Scientist: The surface our binder covers on this Bdellovibrionales thioesterase is an exposed strand edge beside an aromatic patch, bordered by loops.

The target sequence is: MTEIFKNRIQIKFHQADPAGIMYFAQIFTLAHDSFELFIQKAGFTWTEWFQENKYLIPIRHAESDFQRPFLAGQFYEIEVTVAHFSTSSFQMQYTFKKNDVIHAVVKMIHTCLDKSSFQKINLPEDIKTRLSPFLKET

The 76-residue minibinder starts as: SFSIFSKFPEGYYVQRVVVRDKDGKVLAELELDSPSFTVEIDKEYKPGIATLEVTVRSDDGYIQTVKMFFDLADNN

A model of the two together, with the target as the first chain:
């Protein structure tokens, strides 16, 4: 049973160049905005994840694969799923669509570290449990 | 380590990528003309808010450069 979190965004004027094409690097900001909404859907509060920090959860890898440019003023749907769990990490996937046509796929790998030692730790059970409903089946 | 990959749509080519730490020190710099780039940072870096600056050109001659911020964790 895989849940898909969806959210809809509009490309803002300031996010695009004079020709109306979104600055491509903005895709990572849009993906992270969706992540912040997603973790709340998954059962964390924003404060719990970003300020109270039982762990450090840095991003170790980010990638984007664009099939089409994004245009200022246009609306896109972002589907958020968990692509993979590993020993100390989880991979998020953000699929950007317009009218059911994929415009881009963003992937981010988050690695869990001990707050004091900064060493990798096993993926905490609270993260694994709350994110598992969104794990993409293969 | 930390890595970033992007692949751009047909007709768009990345020309420059720069990653800087919170103090502005260059952690990685690429000059290229390619539909994709990969940056890997294996060296020690300061944790904190870093920047990614990407320059992309289109076939019709438009060039865009954007800087975005992201949070780097400690090396481990």
């Amino acid at each position: 049973m895989t849940e898909i979190f969806k959210n809809r965004i509009q490309i803002k004027f300031h996010q695009a160049d004079p020709a109306g094409i979104m600055y491509f690097a903005q895709i990572f900001t849009l993906a992270h905005d969706s992540f912040e909404l997603f973790i709340q859907k998954a059962g964390f509060t924003w404060t719990e994840w970003f300020q109270e920090n039982k762990y450090l959860i840095p991003i170790r890898h980010a990638e984007s694969d664009f099939q089409r440019p994004f245009l200022a003023g246009q609306f896109y749907e972002i589907e958020v799923t968990v692509a993979h769990f590993s020993t100390s990490s989880f991979q998020m996937q953000y699929t950007f669509k317009k009218n059911d046509v994929i415009h881009a796929v963003v992937k981010m790998i988050h690695t869990c570290l001990d707050k004091s030692s900064f060493q990798k730790i096993n993926l905490p059970e609270d993260i694994k449990t709350r994110l598992s409903p969104f794990l993409k089946e293969t | 380590s930390f890595s970033i990959f992007s692949k751009f749509p047909e007709g768009y080519y990345v020309q420059r990528v720069v990653v800087r730490d919170k103090d502005g020190k260059v952690l990685a710099e690429l000059e290229l003309d390619s539909p994709s780039f990969t940056v890997e940072i294996d060296k020690e870096y300061k944790p904190g808010i870093a920047t990614l600056e990407v320059t992309v050109r289109s076939d019709d001659g438009y060039i865009q450069t954007v800087k975005m911020f992201f949070d780097l964790a400690d090396n481990n």

How do they meet?

Colleague: The binder's first strand pairs with the target backbone from Arg60 to Phe66, while its sheet and a loop cover target Tyr23, Phe24 and Phe28. These structures and all effects on binding are computed predictions, not laboratory measurements.

Scientist: Take each binder variant against the parent sequence, the best so far. What does phenylalanine 8 to methionine do?

Colleague: It is predicted to strengthen binding greatly, and becomes the parent sequence. This loop position keeps target Phe24 and now also reaches Phe66, perhaps because a flexible side chain fits against both rings more easily.

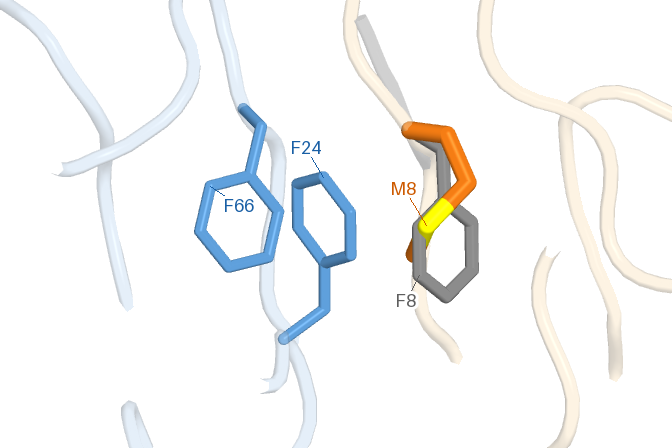
Phenylalanine 8 to methionine beside target Phe24 and Phe66, with the old side chain gray, the new one orange and the target blue. Throughout, dashed lines are the polar contacts of just the one model drawn; some don't hold up in repeat predictions, and the text doesn't count them.

Scientist: And lysine 7 to arginine?

Colleague: It performs about the same in silico, so lysine stays. Arginine preserves the strand pairing and adds a salt bridge to target Asp65, with no evident benefit.

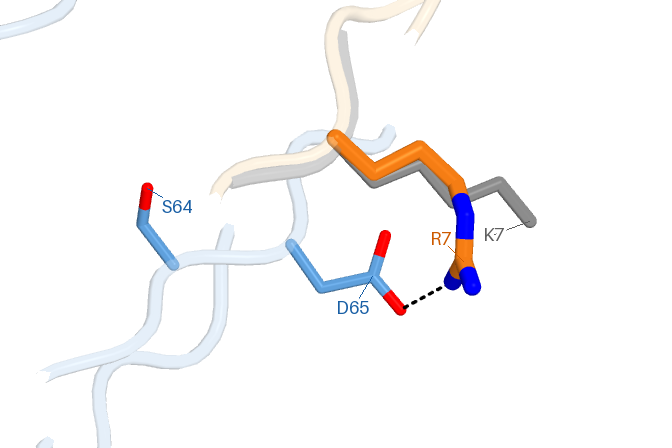
Lysine 7 to arginine, with target Ser64 and Asp65.

Scientist: What about isoleucine 4 to phenylalanine with glutamine 64 to asparagine?

Colleague: The pair underperforms in silico. Binder Phe4 adds target Ala62 to its Phe28 contact. On the sixth strand, however, the shorter Asn64 loses glutamine's hydrogen bonds to target Asp17 and the Phe24 backbone, a plausible but unisolated cause.

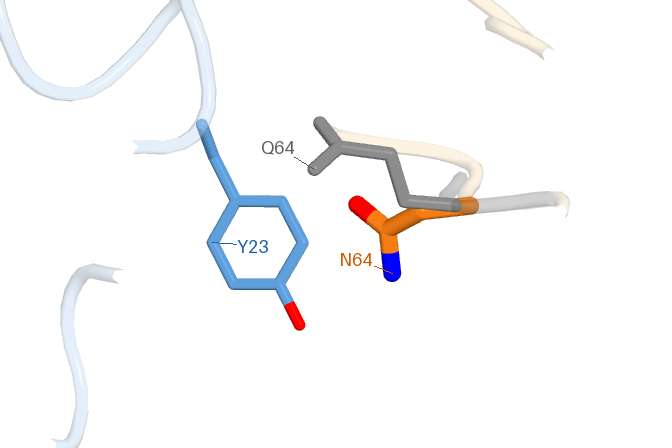
Glutamine 64 to asparagine near target Tyr23, with the old binder overlaid on the new pose.

Scientist: Serine 1 to glycine, phenylalanine 5 to arginine and aspartate 74 to proline?

Colleague: This is expected to be a stronger binder, and all three carry forward. Binder Arg5 forms a salt bridge with target Glu63, where phenylalanine only packed. Gly1 gains a backbone hydrogen bond to target Arg60, and Pro74 retains the contacts with target Arg60 and Phe118. The credit cannot be divided.

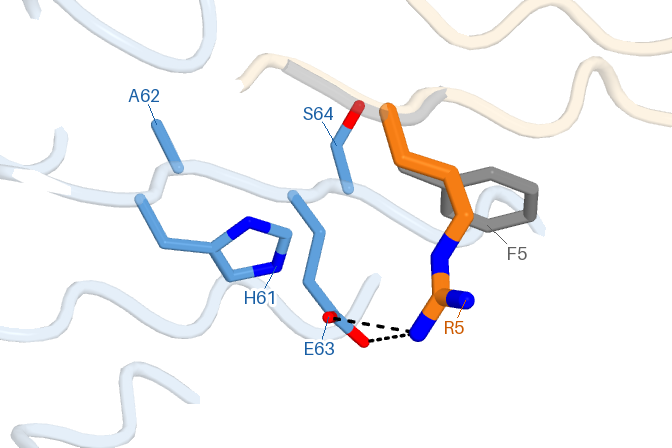
Phenylalanine 5 to arginine, along target His61 through Ser64.

Scientist: How about lysine 7 to leucine, methionine 8 to isoleucine and proline 9 to glycine?

Colleague: That variant underperforms badly in silico. No reliable pose emerges, so its contacts are unknown. The replaced residues lay against target Phe24 and the stretch from Asp65 to Pro69, and glycine may loosen the binder's loop there.

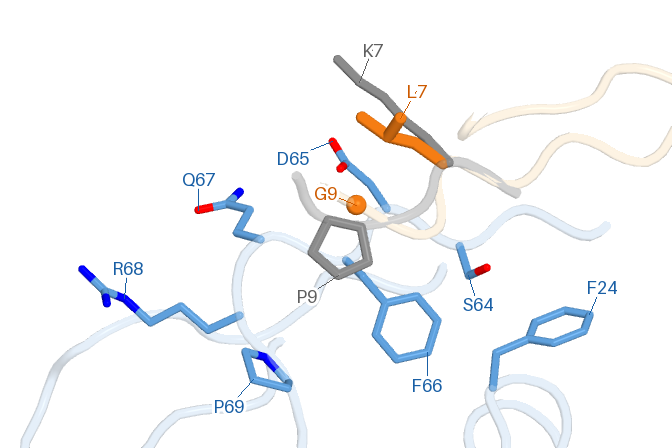
Lysine 7 to leucine and proline 9 to glycine, with target Phe24 and Ser64 through Pro69.

Scientist: Glycine 1 to tyrosine, proline 9 to methionine and proline 74 to glutamine?

Colleague: Together they are predicted to weaken binding sharply. Binder Tyr1 keeps its backbone hydrogen bond, but Met9 loses target Arg68, and Gln74 gives up target Arg60 and Phe118. Both prolines may help shape their loops for contact.

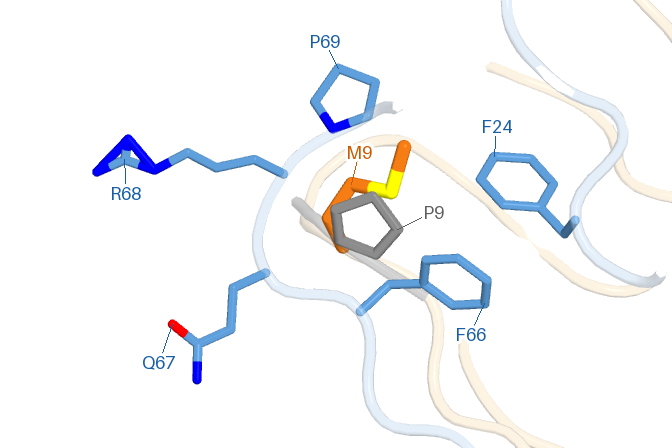
Proline 9 to methionine, with target Phe24 and Phe66 through Pro69.

Scientist: What does methionine 8 to isoleucine do alone?

Colleague: A much weaker binder is expected. Isoleucine touches target Phe24 but misses Phe66, and neighboring binder Pro9 loses target Arg68 and Pro69. Branching near the backbone may suit this loop poorly.

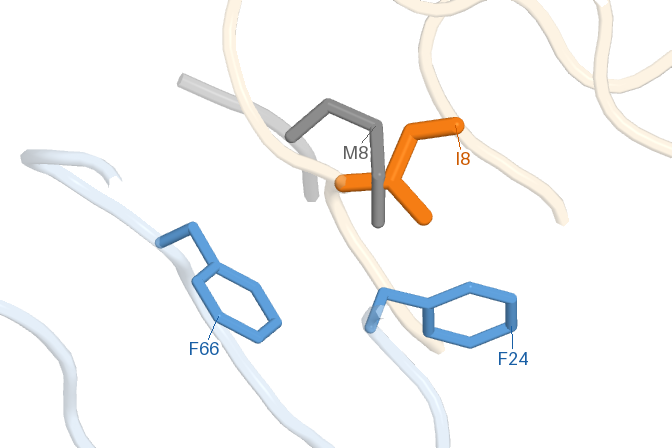
Methionine 8 to isoleucine, beside target Phe24 and Phe66.

Scientist: And methionine 8 to tryptophan, proline 9 to tyrosine and alanine 73 to tryptophan?

Colleague: They underperform by a wide margin in silico. Binder Trp8 keeps both aromatic partners and Trp73 gains hydrophobic contacts, but Tyr9 and Tyr12 come away from target Phe24. The added bulk may disturb the fit around that ring.

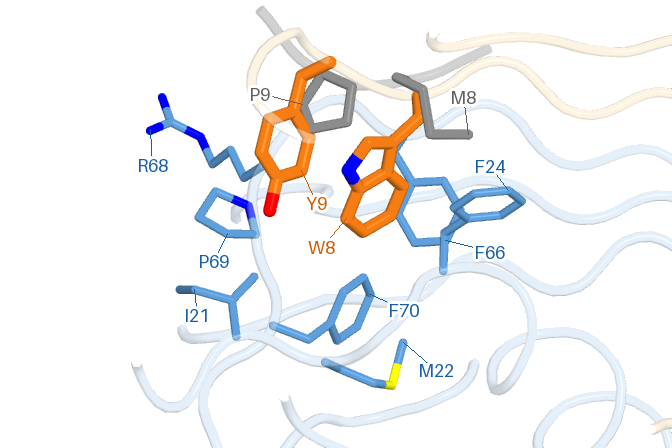
Proline 9 to tyrosine and methionine 8 to tryptophan, near target Phe24, Phe66, Arg68 and Pro69.

Scientist: Valine 66 to aspartate with alanine 73 to proline?

Colleague: This variant outperforms in silico and becomes the parent sequence. On the sixth strand, binder Asp66 still rests on target Tyr23 and adds a hydrogen bond to Gln26. In the binder's tail, Pro73 reaches target Arg60 as well as Pro58, which binder Pro74 now also touches. Either mutation could be responsible.

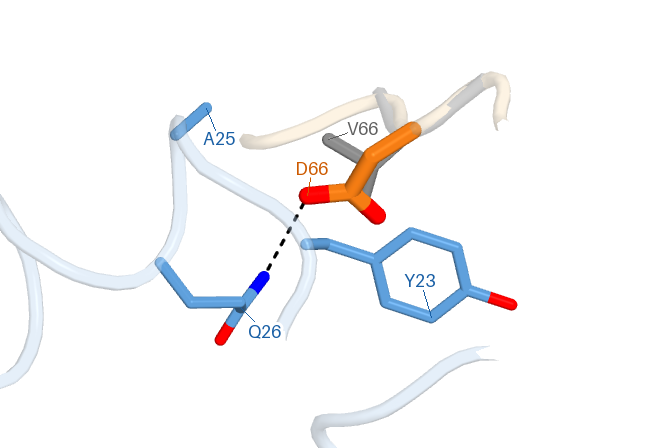
Valine 66 to aspartate, with target Tyr23, Ala25 and Gln26.

Scientist: Phenylalanine 2 to isoleucine?

Colleague: Predicted binding is essentially unchanged, and phenylalanine stays. Both side chains lie against target Ile59 and Arg60, so this strand position apparently needs no ring.

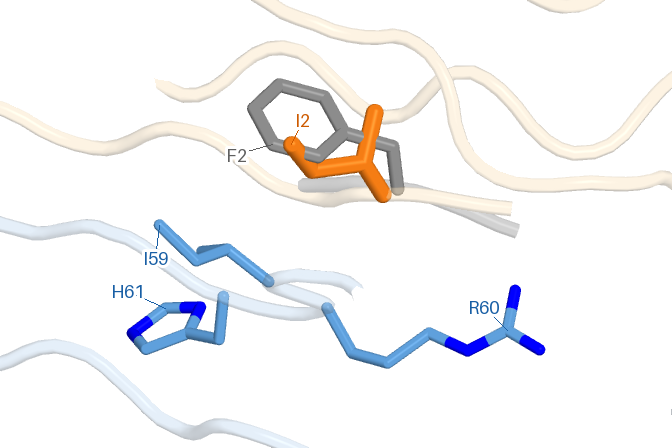
Phenylalanine 2 to isoleucine, with target Ile59, Arg60 and His61.

Scientist: What of glycine 1 to alanine, lysine 7 to serine and glutamine 64 to phenylalanine?

Colleague: They are predicted to weaken binding. Binder Ser7 gains a hydrogen bond to target Asp65, while Ala1 loses one to target Arg60. Binder Phe64 preserves the packing, but its ring cannot replace glutamine's hydrogen bonds to target Asp17 and the Ile21 and Phe24 backbones.

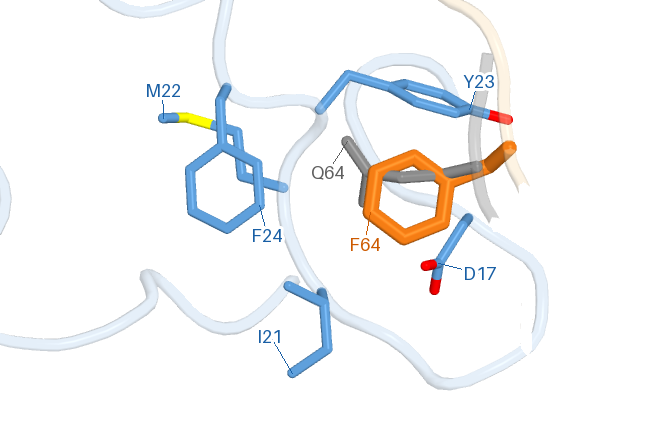
Glutamine 64 to phenylalanine, with target Asp17 and Ile21 through Phe24.

Scientist: Phenylalanine 2 to tyrosine, tyrosine 12 to glutamate and methionine 68 to isoleucine?

Colleague: That is expected to be a far weaker binder. Positions 2 and 68 keep their partners, whereas Glu12, on the binder's second strand, loses tyrosine's packing against target Phe24 and Pro69. A charge probably suits that nonpolar patch poorly, though this mutation is not tested alone.

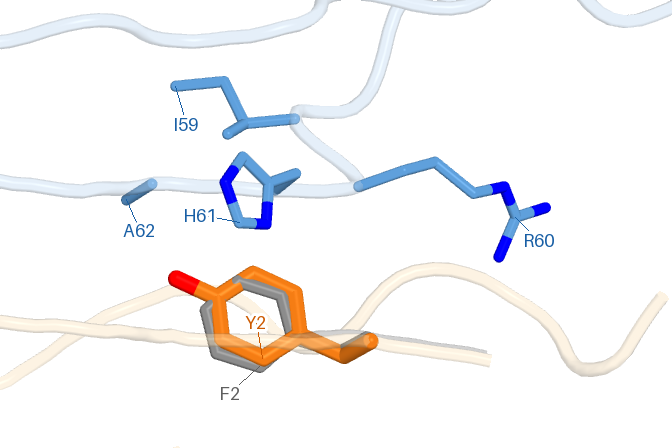
Phenylalanine 2 to tyrosine, along target Ile59 through Ala62.

Scientist: Valine 56 to phenylalanine?

Colleague: It underperforms in silico. This fifth-strand position still meets target Phe24, but binder Gln64 loses its hydrogen bonds to the target backbone, and Tyr12 leaves target Pro69. The larger ring may push its neighbors out of place.

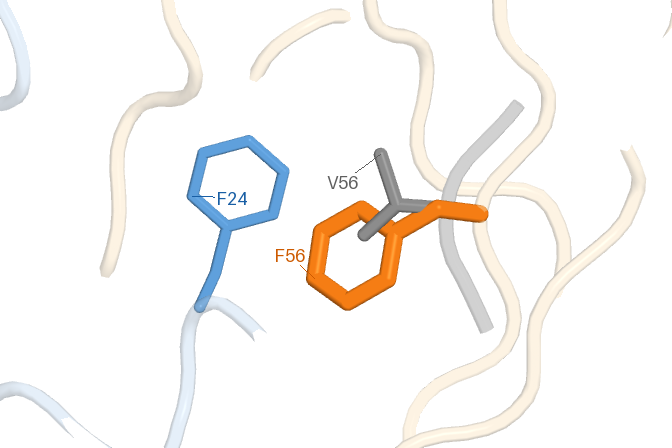
Valine 56 to phenylalanine, beside target Phe24.

Scientist: How do phenylalanine 2 to leucine, leucine 52 to methionine and glutamine 64 to lysine fare?

Colleague: Weaker binding is predicted. Binder Lys64 forms a salt bridge with target Asp17 but drops the hydrogen bond to the Phe24 backbone. Binder Leu2 loses target Ile59, and Met52, marginal before, makes no lasting contact. The charge pair seemingly cannot offset the losses.

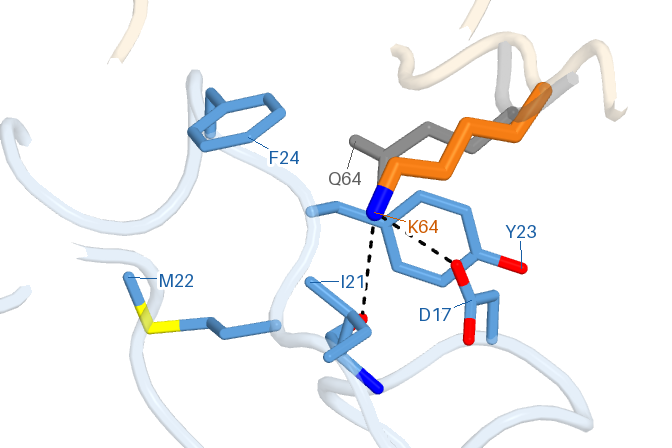
Glutamine 64 to lysine, with target Asp17 and Ile21 through Phe24.

Scientist: Glutamine 64 to glutamate, asparagine 75 to aspartate and asparagine 76 to histidine?

Colleague: The variant underperforms in silico. In the binder's tail, Asp75 stays unengaged and His76 picks up target Arg60 and Phe118. Binder Glu64, though, loses glutamine's hydrogen bonds and puts negative charge beside target Asp17, which likely repels it.

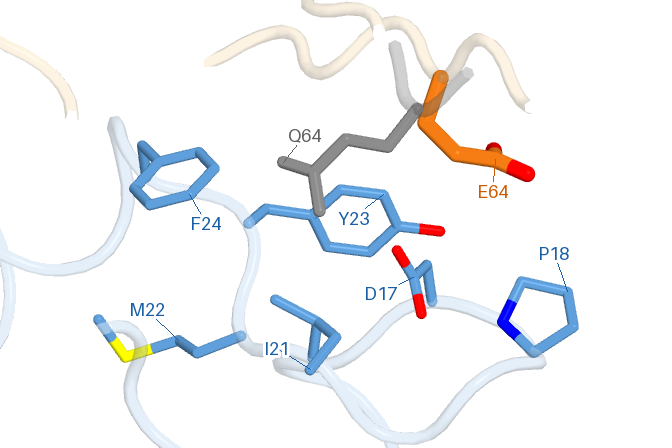
Glutamine 64 to glutamate, near target Asp17, Tyr23 and Phe24.

Scientist: Methionine 8 to valine with glutamine 64 to valine?

Colleague: This is expected to be a weaker binder. Its Val8 misses target Phe66, while its Val64 loses the hydrogen bonds and the contact with target Phe24. Valine seems too short at both sites.

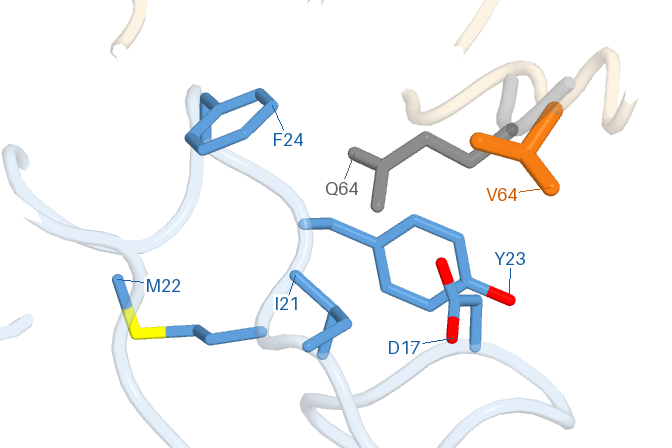
Glutamine 64 to valine, with target Asp17 and Ile21 through Phe24.

Scientist: Aspartate 66 to alanine?

Colleague: It comes out about level in silico, so aspartate remains. Alanine keeps target Tyr23 without the hydrogen bond to Gln26. That bond therefore looks dispensable, hinting that binder Pro73 mattered more in the earlier gain.

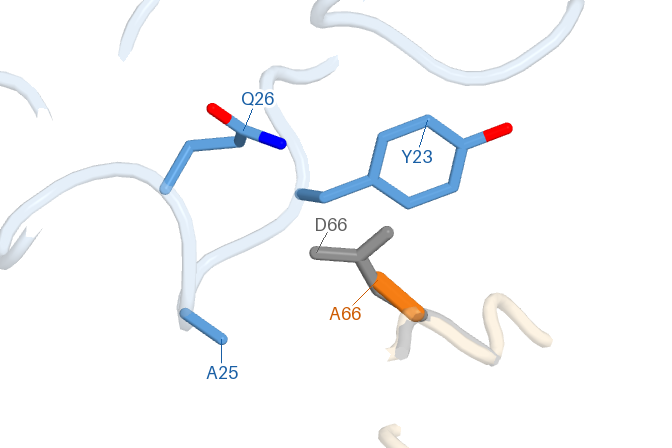
Aspartate 66 to alanine, with target Tyr23, Ala25 and Gln26.

Scientist: And glutamine 64 to glutamate with proline 73 to aspartate?

Colleague: The pair is predicted to weaken binding greatly. Binder Glu64 again faces the like charge of target Asp17. Binder Asp73 loses target Pro58 and Arg60, and the adjacent Pro74 releases target Arg60 and Phe118. Disrupting two regions may explain the size of the drop.

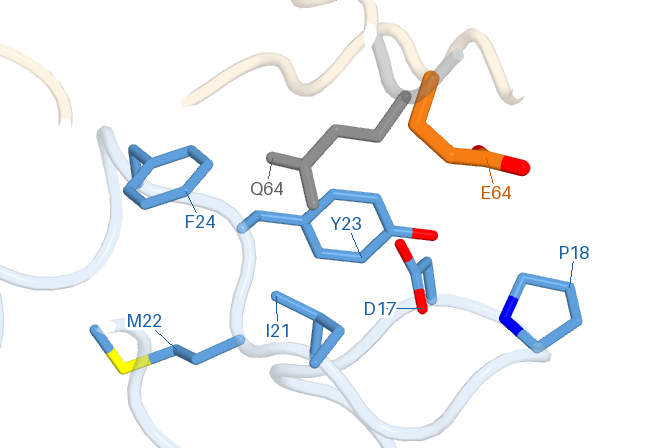
Glutamine 64 to glutamate, near target Asp17, Pro18 and Ile21 through Phe24.

Scientist: Which design is best overall?

Colleague: The one combining serine 1 to glycine, phenylalanine 5 to arginine, phenylalanine 8 to methionine, valine 66 to aspartate, alanine 73 to proline and aspartate 74 to proline. It far outperforms the start in silico, with a confidently predicted interface.

Its sequence is: GFSIRSKMPEGYYVQRVVVRDKDGKVLAELELDSPSFTVEIDKEYKPGIATLEVTVRSDDGYIQTDKMFFDLPPNN

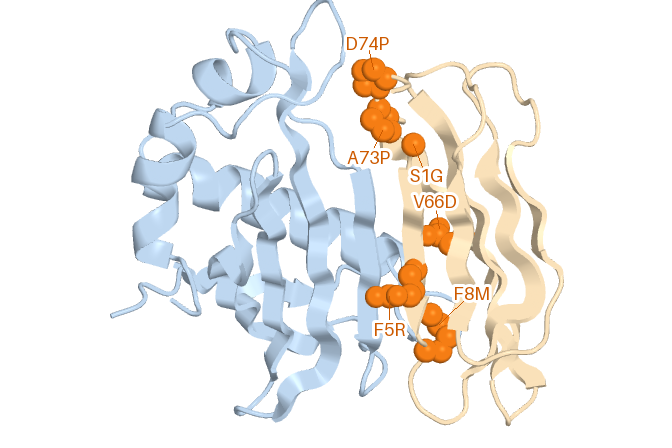
The final complex, with the target pale blue, the binder pale orange and side chains that differ from the start as orange spheres.

Scientist: So what does this target want from a binder?

Colleague: The predictions favor a strand paired along target Arg60 to Phe66, with a hydrophobic residue at binder position 2 and possibly arginine at 5, opposite target Glu63. Around target Phe24, they favor the binder's flexible Met8, the clearest single gain, with compact Val56 and probably Pro9 and aromatic Tyr12.

Binder position 64 appears to need glutamine's neutral amide, reaching target Asp17 and the nearby backbone. Every replacement underperforms in silico, though always alongside other mutations. Prolines at binder positions 73 and 74 seem to suit target Pro58, Arg60 and Phe118, while 66 accepts aspartate or alanine.

The predictions argue against branching near the backbone at 8, bulk at 56 and, less certainly, negative charge at 12, 64 or 73. An added salt bridge or hydrogen bond does not by itself ensure stronger predicted binding.